Scientist: Which surface of the target does this antibody Fv cover? The target is a putative gamma-glutamylcyclotransferase from Acetobacteraceae.

Target sequence: MRVFLYGTLLDPRVLAARAGRHGLRGVPAILPGWRRVALRGQPYPTLLRARCHSVHGLVVTLAGAPLRRLHAYEGAAYRLRPVRLRLSRGRLAALAWIAHPALAAAGSPWRTLP

Starting Fv: VH: EVQLVQSGAEVKKPGESLKISCKGSGYTFTNHGIGWVRQMPGKGLEWMGDILPRLDVITYSEKFKVQVTISADKSISTAYLQWSSLKASDTAMYYCARELVSRDGLFVRALDYWGQGTLVTVSS VL: DIVMTQTPLSLSVTPGQPASISCRSSQSLVMFDGSSYLHWYLQKPGQSPQLLIYKASNRASGVPDRFSGSGSGTDFTLKISRVEAEDVGVYYCSQSAGVPATFGQGTKVEIK

A model of the two together, with the target as the first chain:
């Protein structure tokens, strides 16, 4: 299963800790037509549709226990949604954990720090 | 000004416990990770592990995973490194260091500010 | 673990002359942002290490411009355009692309 990472899981320590597996590496990818925003009252991001915007991140192949652990880590706030990515060598269908839009702080771009 | 101040030198015997501290000031403590680095006498630098206090993520080098515990108390901007049972081979200088974060808010994990070090001597 | 190999391990330099230190990683250090997560530190005698260069080529705050970093992927170089007496110490490369982070063996730089 191909999953696009755009938030805290871009940090390899966070990815390894939450997946329970070292050495997970991804390929750089761009998600056009979306923007990364903060969740209300949380240090985590989500995605909102936004024409003329793009999100840079990683696509990682996940299966088995790592995928189940990451799904549990994301919790009830997020669901896997289909997205279409651009890579250096073309386009790719993948999934991304996206929260319900009502949970988004739409006016607040997500950053890990100010 | 960013500062990391470590607890003072320790002289211990094998089998004793120890907890050393690293207090950060001059920045928002939870915005940065804190790493721990060992330097054995006359040797190079070894990364031991780190903590991301905001996300409560603690990472260890496999070499140190069962030997030490890394923790933090966010209320007093302090990170800790502790042993339940010291060995003579734990004799070393121990540094804490702050992890750099880029303007885009990504964790780079370069160590931009270092504590003064805590010398731990373990001898029978 | 990603192995970091420095060359040379020791370097004796005439003051005012350039110096160059190489660092090679066992795996690519390129992250999703296209940058290589390779960093350089200097440990002067009796002092804590200090950051010189982060992400291959960015000078840390307060670091003189005679220090420069270059390279990408697996091969990296630290250059000192004119070595000064205060530049004596042990230079380390380090990577933060993998888990765990790792250091090179160090390069001792002396004035002759």
């Amino acid at each position: 299963m191909r999953v696009f990472l755009y938030g805290t899981l871009l940090d390899p320590r966070v990815l390894a800790a939450r997946a329970g597996r070292h050495g997970l590496r991804g390929v750089p990818a761009i998600l056009p037509g979306w923007r990364r925003v903060a969740l209300r009252g949380q240090p985590y991001p989500t995605l909102l549709r936004a024409r003329c915007h793009s999100v840079h991140g990683l696509v990682v192949t996940l299966a088995g226990a790592p995928l189940r652990r990451l799904h549990a880590y994301e919790g009830a706030a997020y669901r896997l949604r289909p997205v279409r990515l651009r890579l250096s060598r073309g386009r790719l269908a993948a999934l991304a954990w996206i929260a319900h839009p009502a949970l988004a702080a739409a006016g607040s771009p997500w950053r890990t720090l100010p | 000004e960013v500062q990391l101040v470590q607890s003072g030198a320790e002289v211990k015997k094998p089998g004793e416990s120890l907890k050393i501290s690293c207090k950060g000031s001059g920045y928002t403590f939870t915005n940065h990770g804190i790493g721990w680095v060992r330097q054995m006498p006359g040797k190079g630098l070894e990364w031991m592990g780190d903590i991301l206090p905001r996300l409560d993520v603690i990472t260890y080098s496999e070499k140190f995973k069962v030997q030490v515990t890394i923790s933090a108390d966010k209320s007093i901007s302090t990170a800790y490194l502790q042993w339940s049972s010291l060995k003579a081979s734990d004799t070393a200088m121990y540094y804490c260091a702050r992890e750099l974060v880029s303007r885009d808010g990504l964790f780079v994990r370069a160590l931009d500010y270092w504590g003064q070090g805590t010398l731990v001597t373990v001898s029978s | 673990d990603i192995v970091m190999t420095q060359t040379p391990l020791s370097l004796s330099v005439t003051p005012g002359q350039p110096a160059s230190i190489s660092c090679r990683s066992s795996q690519s250090l390129v992250m999703f942002d296209g940058s290589s997560y390779l960093h350089w530190y200097l440990q002067k005698p009796g002092q804590s290490p200090q950051l010189l260069i982060y992400k291959a080529s960015n000078r840390a705050s307060g670091v003189p411009d005679r220090f420069s970093g270059s390279g990408s992927g697996t091969d990296f170089t630290l250059k000192i355009s004119r070595v000064e007496a205060e530049d004596v110490g042990v230079y380390y490369c380090s990577q933060s692309a993998g888990v765990p982070a790792t250091f090179g063996q160090g390069t001792k730089v002396e004035i002759k």

Colleague: It covers a helix near the N-terminus, a neighboring strand and the C-terminal loop. The binder's heavy chain (HC) surrounds target R13 on the helix and reaches T112 and L113 in the loop, while its light chain (LC) lies against L10, P12, G57 and L58. Residues without a chain label belong to the target, and numbering is sequential along each chain. All structures and shifts in binding here are computed, with no measurement to confirm them.

Scientist: What happens with HC R109D, LC A97I and LC V99A together?

Colleague: Predicted affinity falls sharply, so the starting design remains the baseline, our best so far. Originally HC R109 rests against R13 despite their shared positive charge, LC V99 contacts P12 and R13, and LC A97 grazes P12. Aspartate might seem a natural partner for R13, but the mutant cannot be placed reliably on the target, leaving the cause unclear.

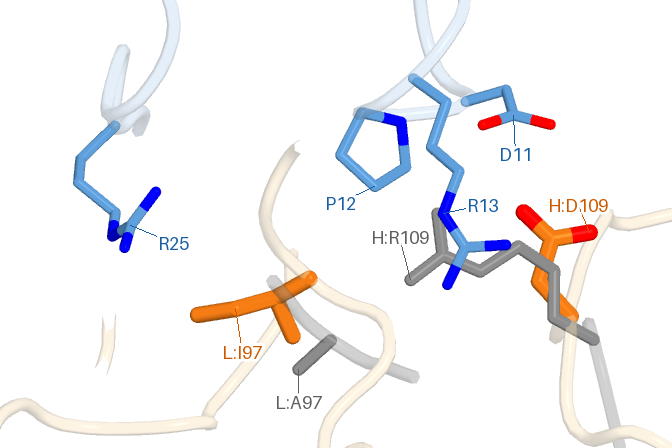
HC R109D and LC A97I near target D11, P12, R13 and R25, with old side chains gray, new ones orange and target residues blue. In every panel, a dashed line is a polar contact in that particular model; only those that persist from model to model count as bonds in the text.

Scientist: And LC F32Y?

Colleague: This mutant is a better predicted binder and becomes the baseline. Both rings sit against L10, G57 and L58. Tyrosine preserves the flat aromatic face and adds a hydroxyl, though no new contact explains the gain.

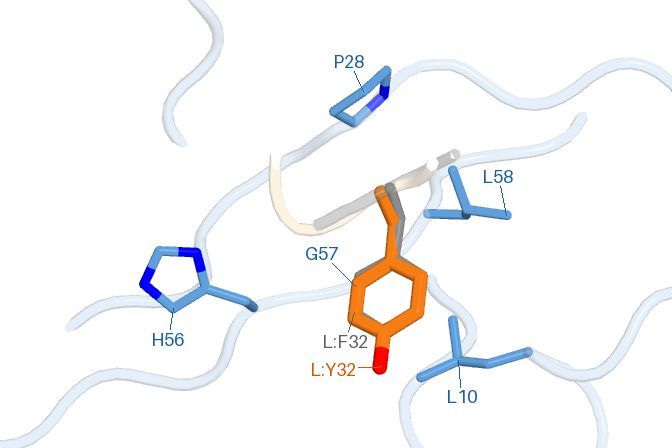
LC F32Y beside target L10, P28, H56, G57 and L58.

Scientist: What about LC S35D, in the same CDR-L1 loop?

Colleague: Predicted affinity is about the same, and the baseline stands. Neither serine nor aspartate holds a contact with the target, so the added charge probably has little to act on.

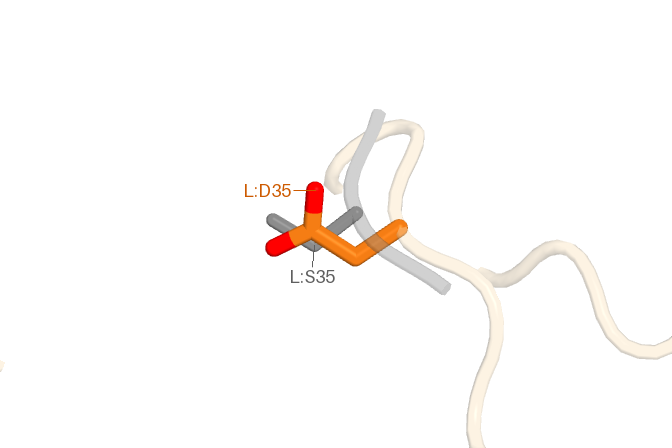
LC S35D, with no target residue near enough to draw.

Scientist: How does LC A97S fare?

Colleague: It is about as likely to bind, by the model, and is not kept. Either small side chain in CDR-L3 only brushes P12. Elsewhere, HC R109 gains a salt bridge with D11 while HC G105 loses a backbone hydrogen bond to T112, changes that may offset each other.

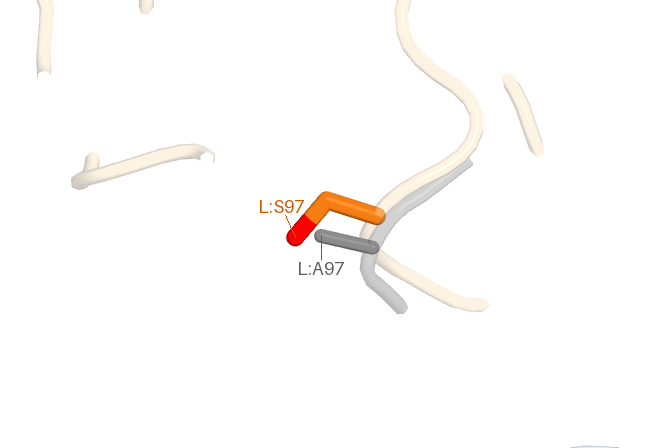
LC A97S, with no target residue within drawing range.

Scientist: Suppose HC N31K, HC V101L and LC A101V come together?

Colleague: They are predicted to destabilize the complex and are dropped. HC N31 skims T112 and P114 in the baseline, whereas lysine skims only P114. HC V101 nestles against L113, which leucine hardly reaches, and LC position 101 has no lasting contact either way. New packing of HC L106 on T112 and HC F107 on L113 apparently does not compensate.

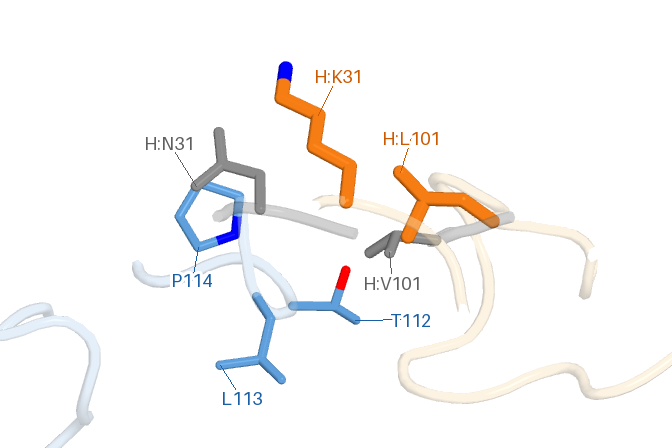
HC N31K and HC V101L near target T112, L113 and P114.

Scientist: And HC V101L alone?

Colleague: Predicted affinity hardly moves, so valine stays. Leucine makes only glancing contact with T112 and L113, while HC F107 again picks up L113. This suggests that the previous loss involves one or both of the other substitutions.

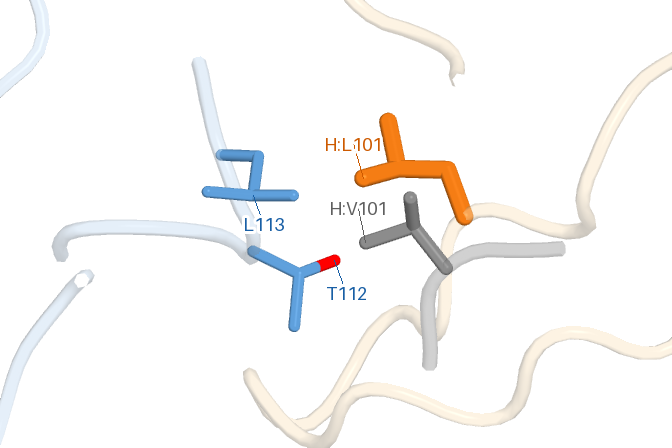
HC V101L beside target T112 and L113.

Scientist: What do HC L106F, LC Y32F and LC P100H do?

Colleague: Predicted affinity rises greatly, and all three enter the baseline. In CDR-H3, HC L106 contacts just L10, but phenylalanine also reaches R36 and W110, whose flat groups can suit an aromatic ring. The restored LC F32 keeps L10, G57 and L58 and adds H56. LC H100 lightly touches H22, where proline had no steady partner. Meanwhile HC L55 loses T8 and Y44. Broader aromatic packing may help, but this mutant isolates no single substitution.

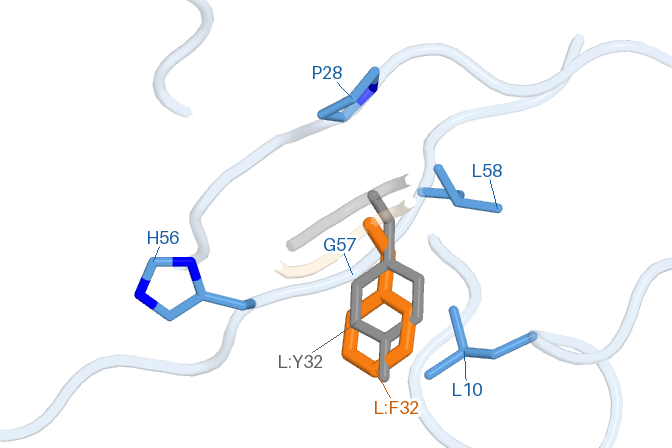
LC Y32F against target L10, P28, H56, G57 and L58.

Scientist: What follows from HC A110G?

Colleague: Predicted affinity is essentially unchanged, and alanine is retained. This CDR-H3 position makes no persistent target contact with or without its methyl group. HC L55 loses its contact with V14, at no evident cost.

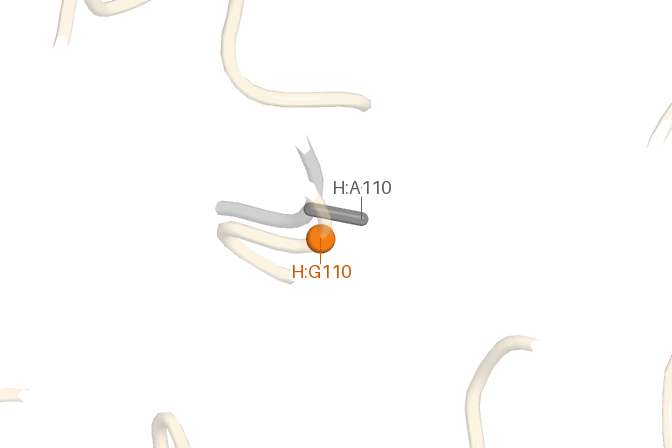
HC A110G, with no target residue close enough to show.

Scientist: How about HC T59W, LC Q27E and LC F32Q?

Colleague: That mutant is a far poorer predicted binder and is set aside. HC position 59 still leans on R13, and LC position 27 still has no stable contact. Glutamine at LC 32 keeps L58 but trades L10, H56 and G57 for P12 and a hydrogen bond between its backbone and that of G26. HC L55 also loses V14, and HC G105 its bond to the T112 backbone. Removing the ring from a largely nonpolar patch is a plausible cause, although the bulky tryptophan could contribute.

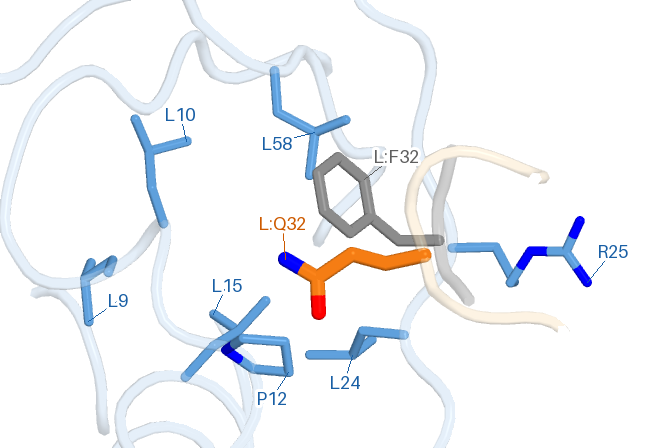
LC F32Q, with the old binder overlaid on the new pose, near target residues including L10, P12 and L58.

Scientist: And HC R54T, HC L55I and LC F32P?

Colleague: Predicted affinity is lower, so none is carried forward. In CDR-H2, HC R54T exchanges a faint touch on P114 for packing against P43. HC L55I keeps V14 and the backbone hydrogen bond to R18, and adds Y44. Proline at LC 32, however, retains only L58. HC V57 also loses A17, HC F106 loses W110, and HC G105 loses its bond to the T112 backbone. Again the missing ring may matter, but it is not isolated.

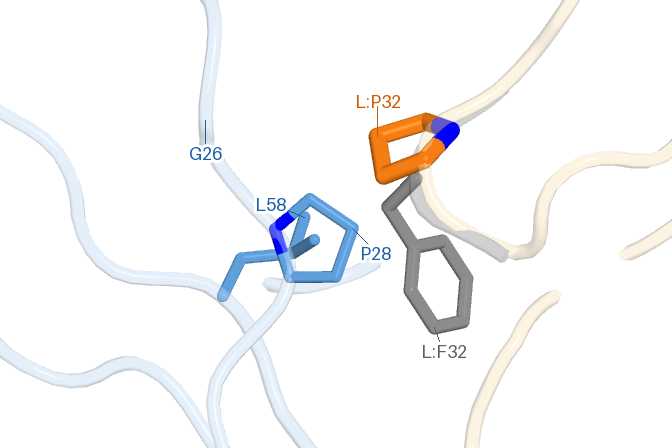
LC F32P, with the old binder overlaid on the new pose, near target G26, P28 and L58.

Scientist: What is the effect of HC V101I, HC F106L and LC A97S?

Colleague: Predicted affinity stays roughly level, and the baseline holds. HC I101 meets L113 as valine does, LC S97 still grazes P12, and HC R54 gains P43. Leucine at HC 106 keeps L10 but gives up R36 and W110. That cautions against crediting the earlier large gain to HC F106 alone.

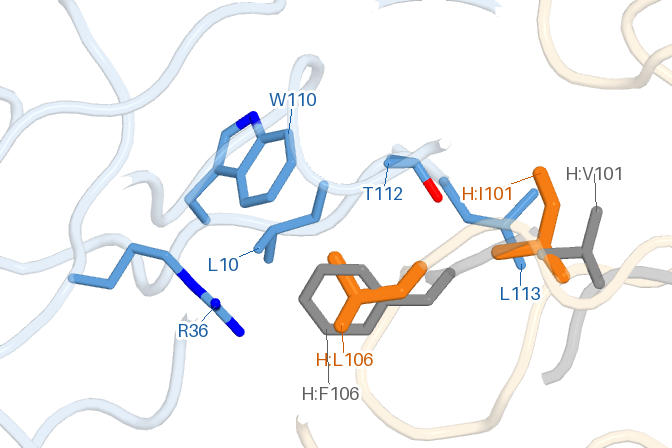
HC F106L and HC V101I near target L10, R36, W110, T112 and L113.

Scientist: And HC V101I by itself?

Colleague: It is a comparable predicted binder and is not adopted. Both beta-branched side chains rest on L113, and the extra carbon finds no new partner.

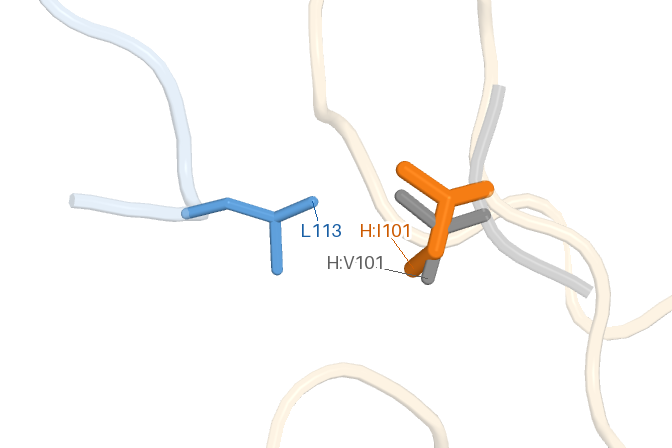
HC V101I beside target L113.

Scientist: What if HC V101I joins LC S35D and LC A97S?

Colleague: The model finds binding about equally likely, leaving the baseline in place. HC I101 now only skims L113, LC D35 remains unengaged, and LC S97 brushes P12 as alanine does. HC G105 loses its bond to the T112 backbone. Substitutions that are neutral separately add up to no gain here.

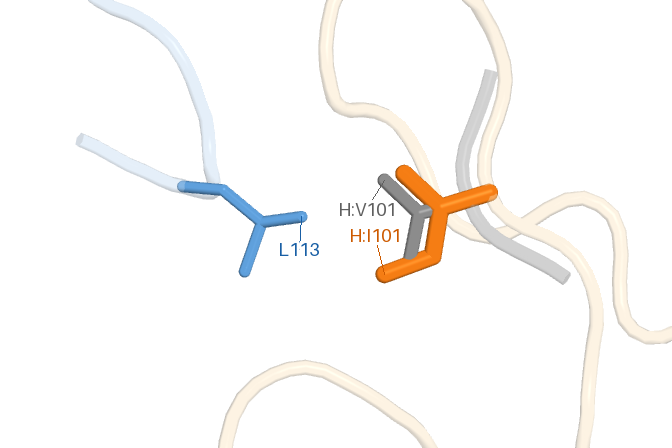
HC V101I in the combined mutant, next to target L113.

Scientist: What about HC D56G, HC E99M and HC R109Y?

Colleague: This mutant is much less likely to bind, by the model, and is discarded. HC E99M removes a salt bridge with R13, and HC D56G removes a light touch on R18. Tyrosine at HC 109 keeps R13 without the like charge, and both packs against and hydrogen-bonds to D11. HC F106 gains T112, but HC L52 loses R13 and HC F107 loses D11 and T112. Stripping acids from beside the target's arginines may outweigh the new contacts.

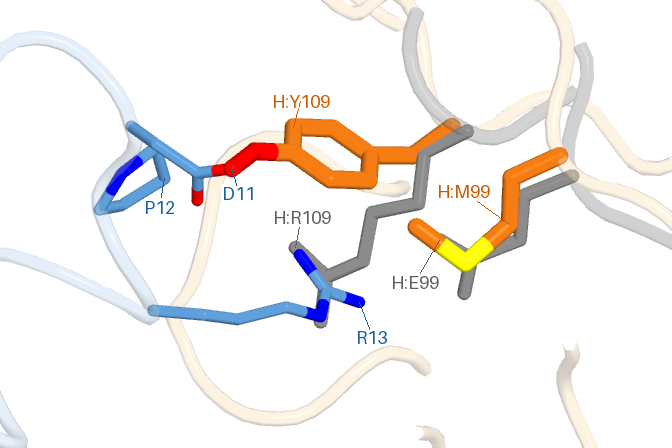
HC R109Y and HC E99M near target D11, P12 and R13.

Scientist: Which design is best overall?

Colleague: The one carrying HC L106F and LC P100H, with LC 32 back at phenylalanine. It is a far better predicted binder than the start, with moderate confidence in the modelled interface.

Its sequence: VH: EVQLVQSGAEVKKPGESLKISCKGSGYTFTNHGIGWVRQMPGKGLEWMGDILPRLDVITYSEKFKVQVTISADKSISTAYLQWSSLKASDTAMYYCARELVSRDGFFVRALDYWGQGTLVTVSS VL: DIVMTQTPLSLSVTPGQPASISCRSSQSLVMFDGSSYLHWYLQKPGQSPQLLIYKASNRASGVPDRFSGSGSGTDFTLKISRVEAEDVGVYYCSQSAGVHATFGQGTKVEIK

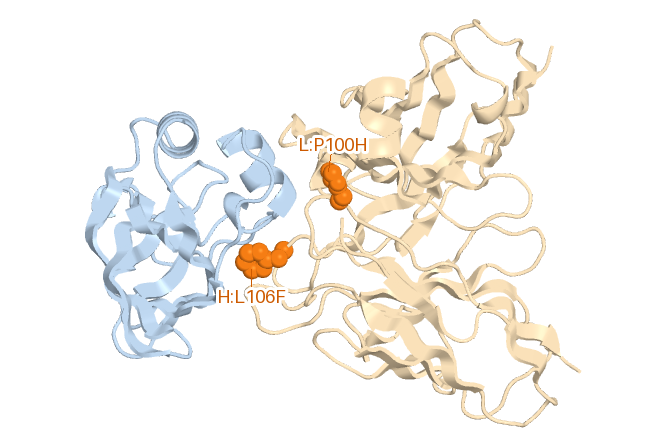
The whole final complex, target pale blue and binder pale orange, with side chains that differ from the start as orange spheres.

Scientist: So what does this target want from a binder?

Colleague: The predictions favor acids at HC D50 and HC E99 to pair with R13, with HC L52, HC V57, HC T59 and HC R109 packed around it. They favor an aromatic ring at LC 32 over L10, G57 and L58, and the best design keeps nonpolar LC M31 and LC V99 against P12. Along the C-terminal loop, HC G105 and HC F107 meet T112, while valine, isoleucine or leucine serves at HC 101 beside L113. A hydrophobic residue at HC 106 and histidine at LC 100 accompany the highest predicted affinity, though their separate contributions are unresolved.

The combinations to avoid are those that remove the LC 32 ring or rework several neighbors of R13 at once. Small changes where the binder scarcely meets the target, such as LC S35D, LC A97S and HC A110G, offer little predicted benefit.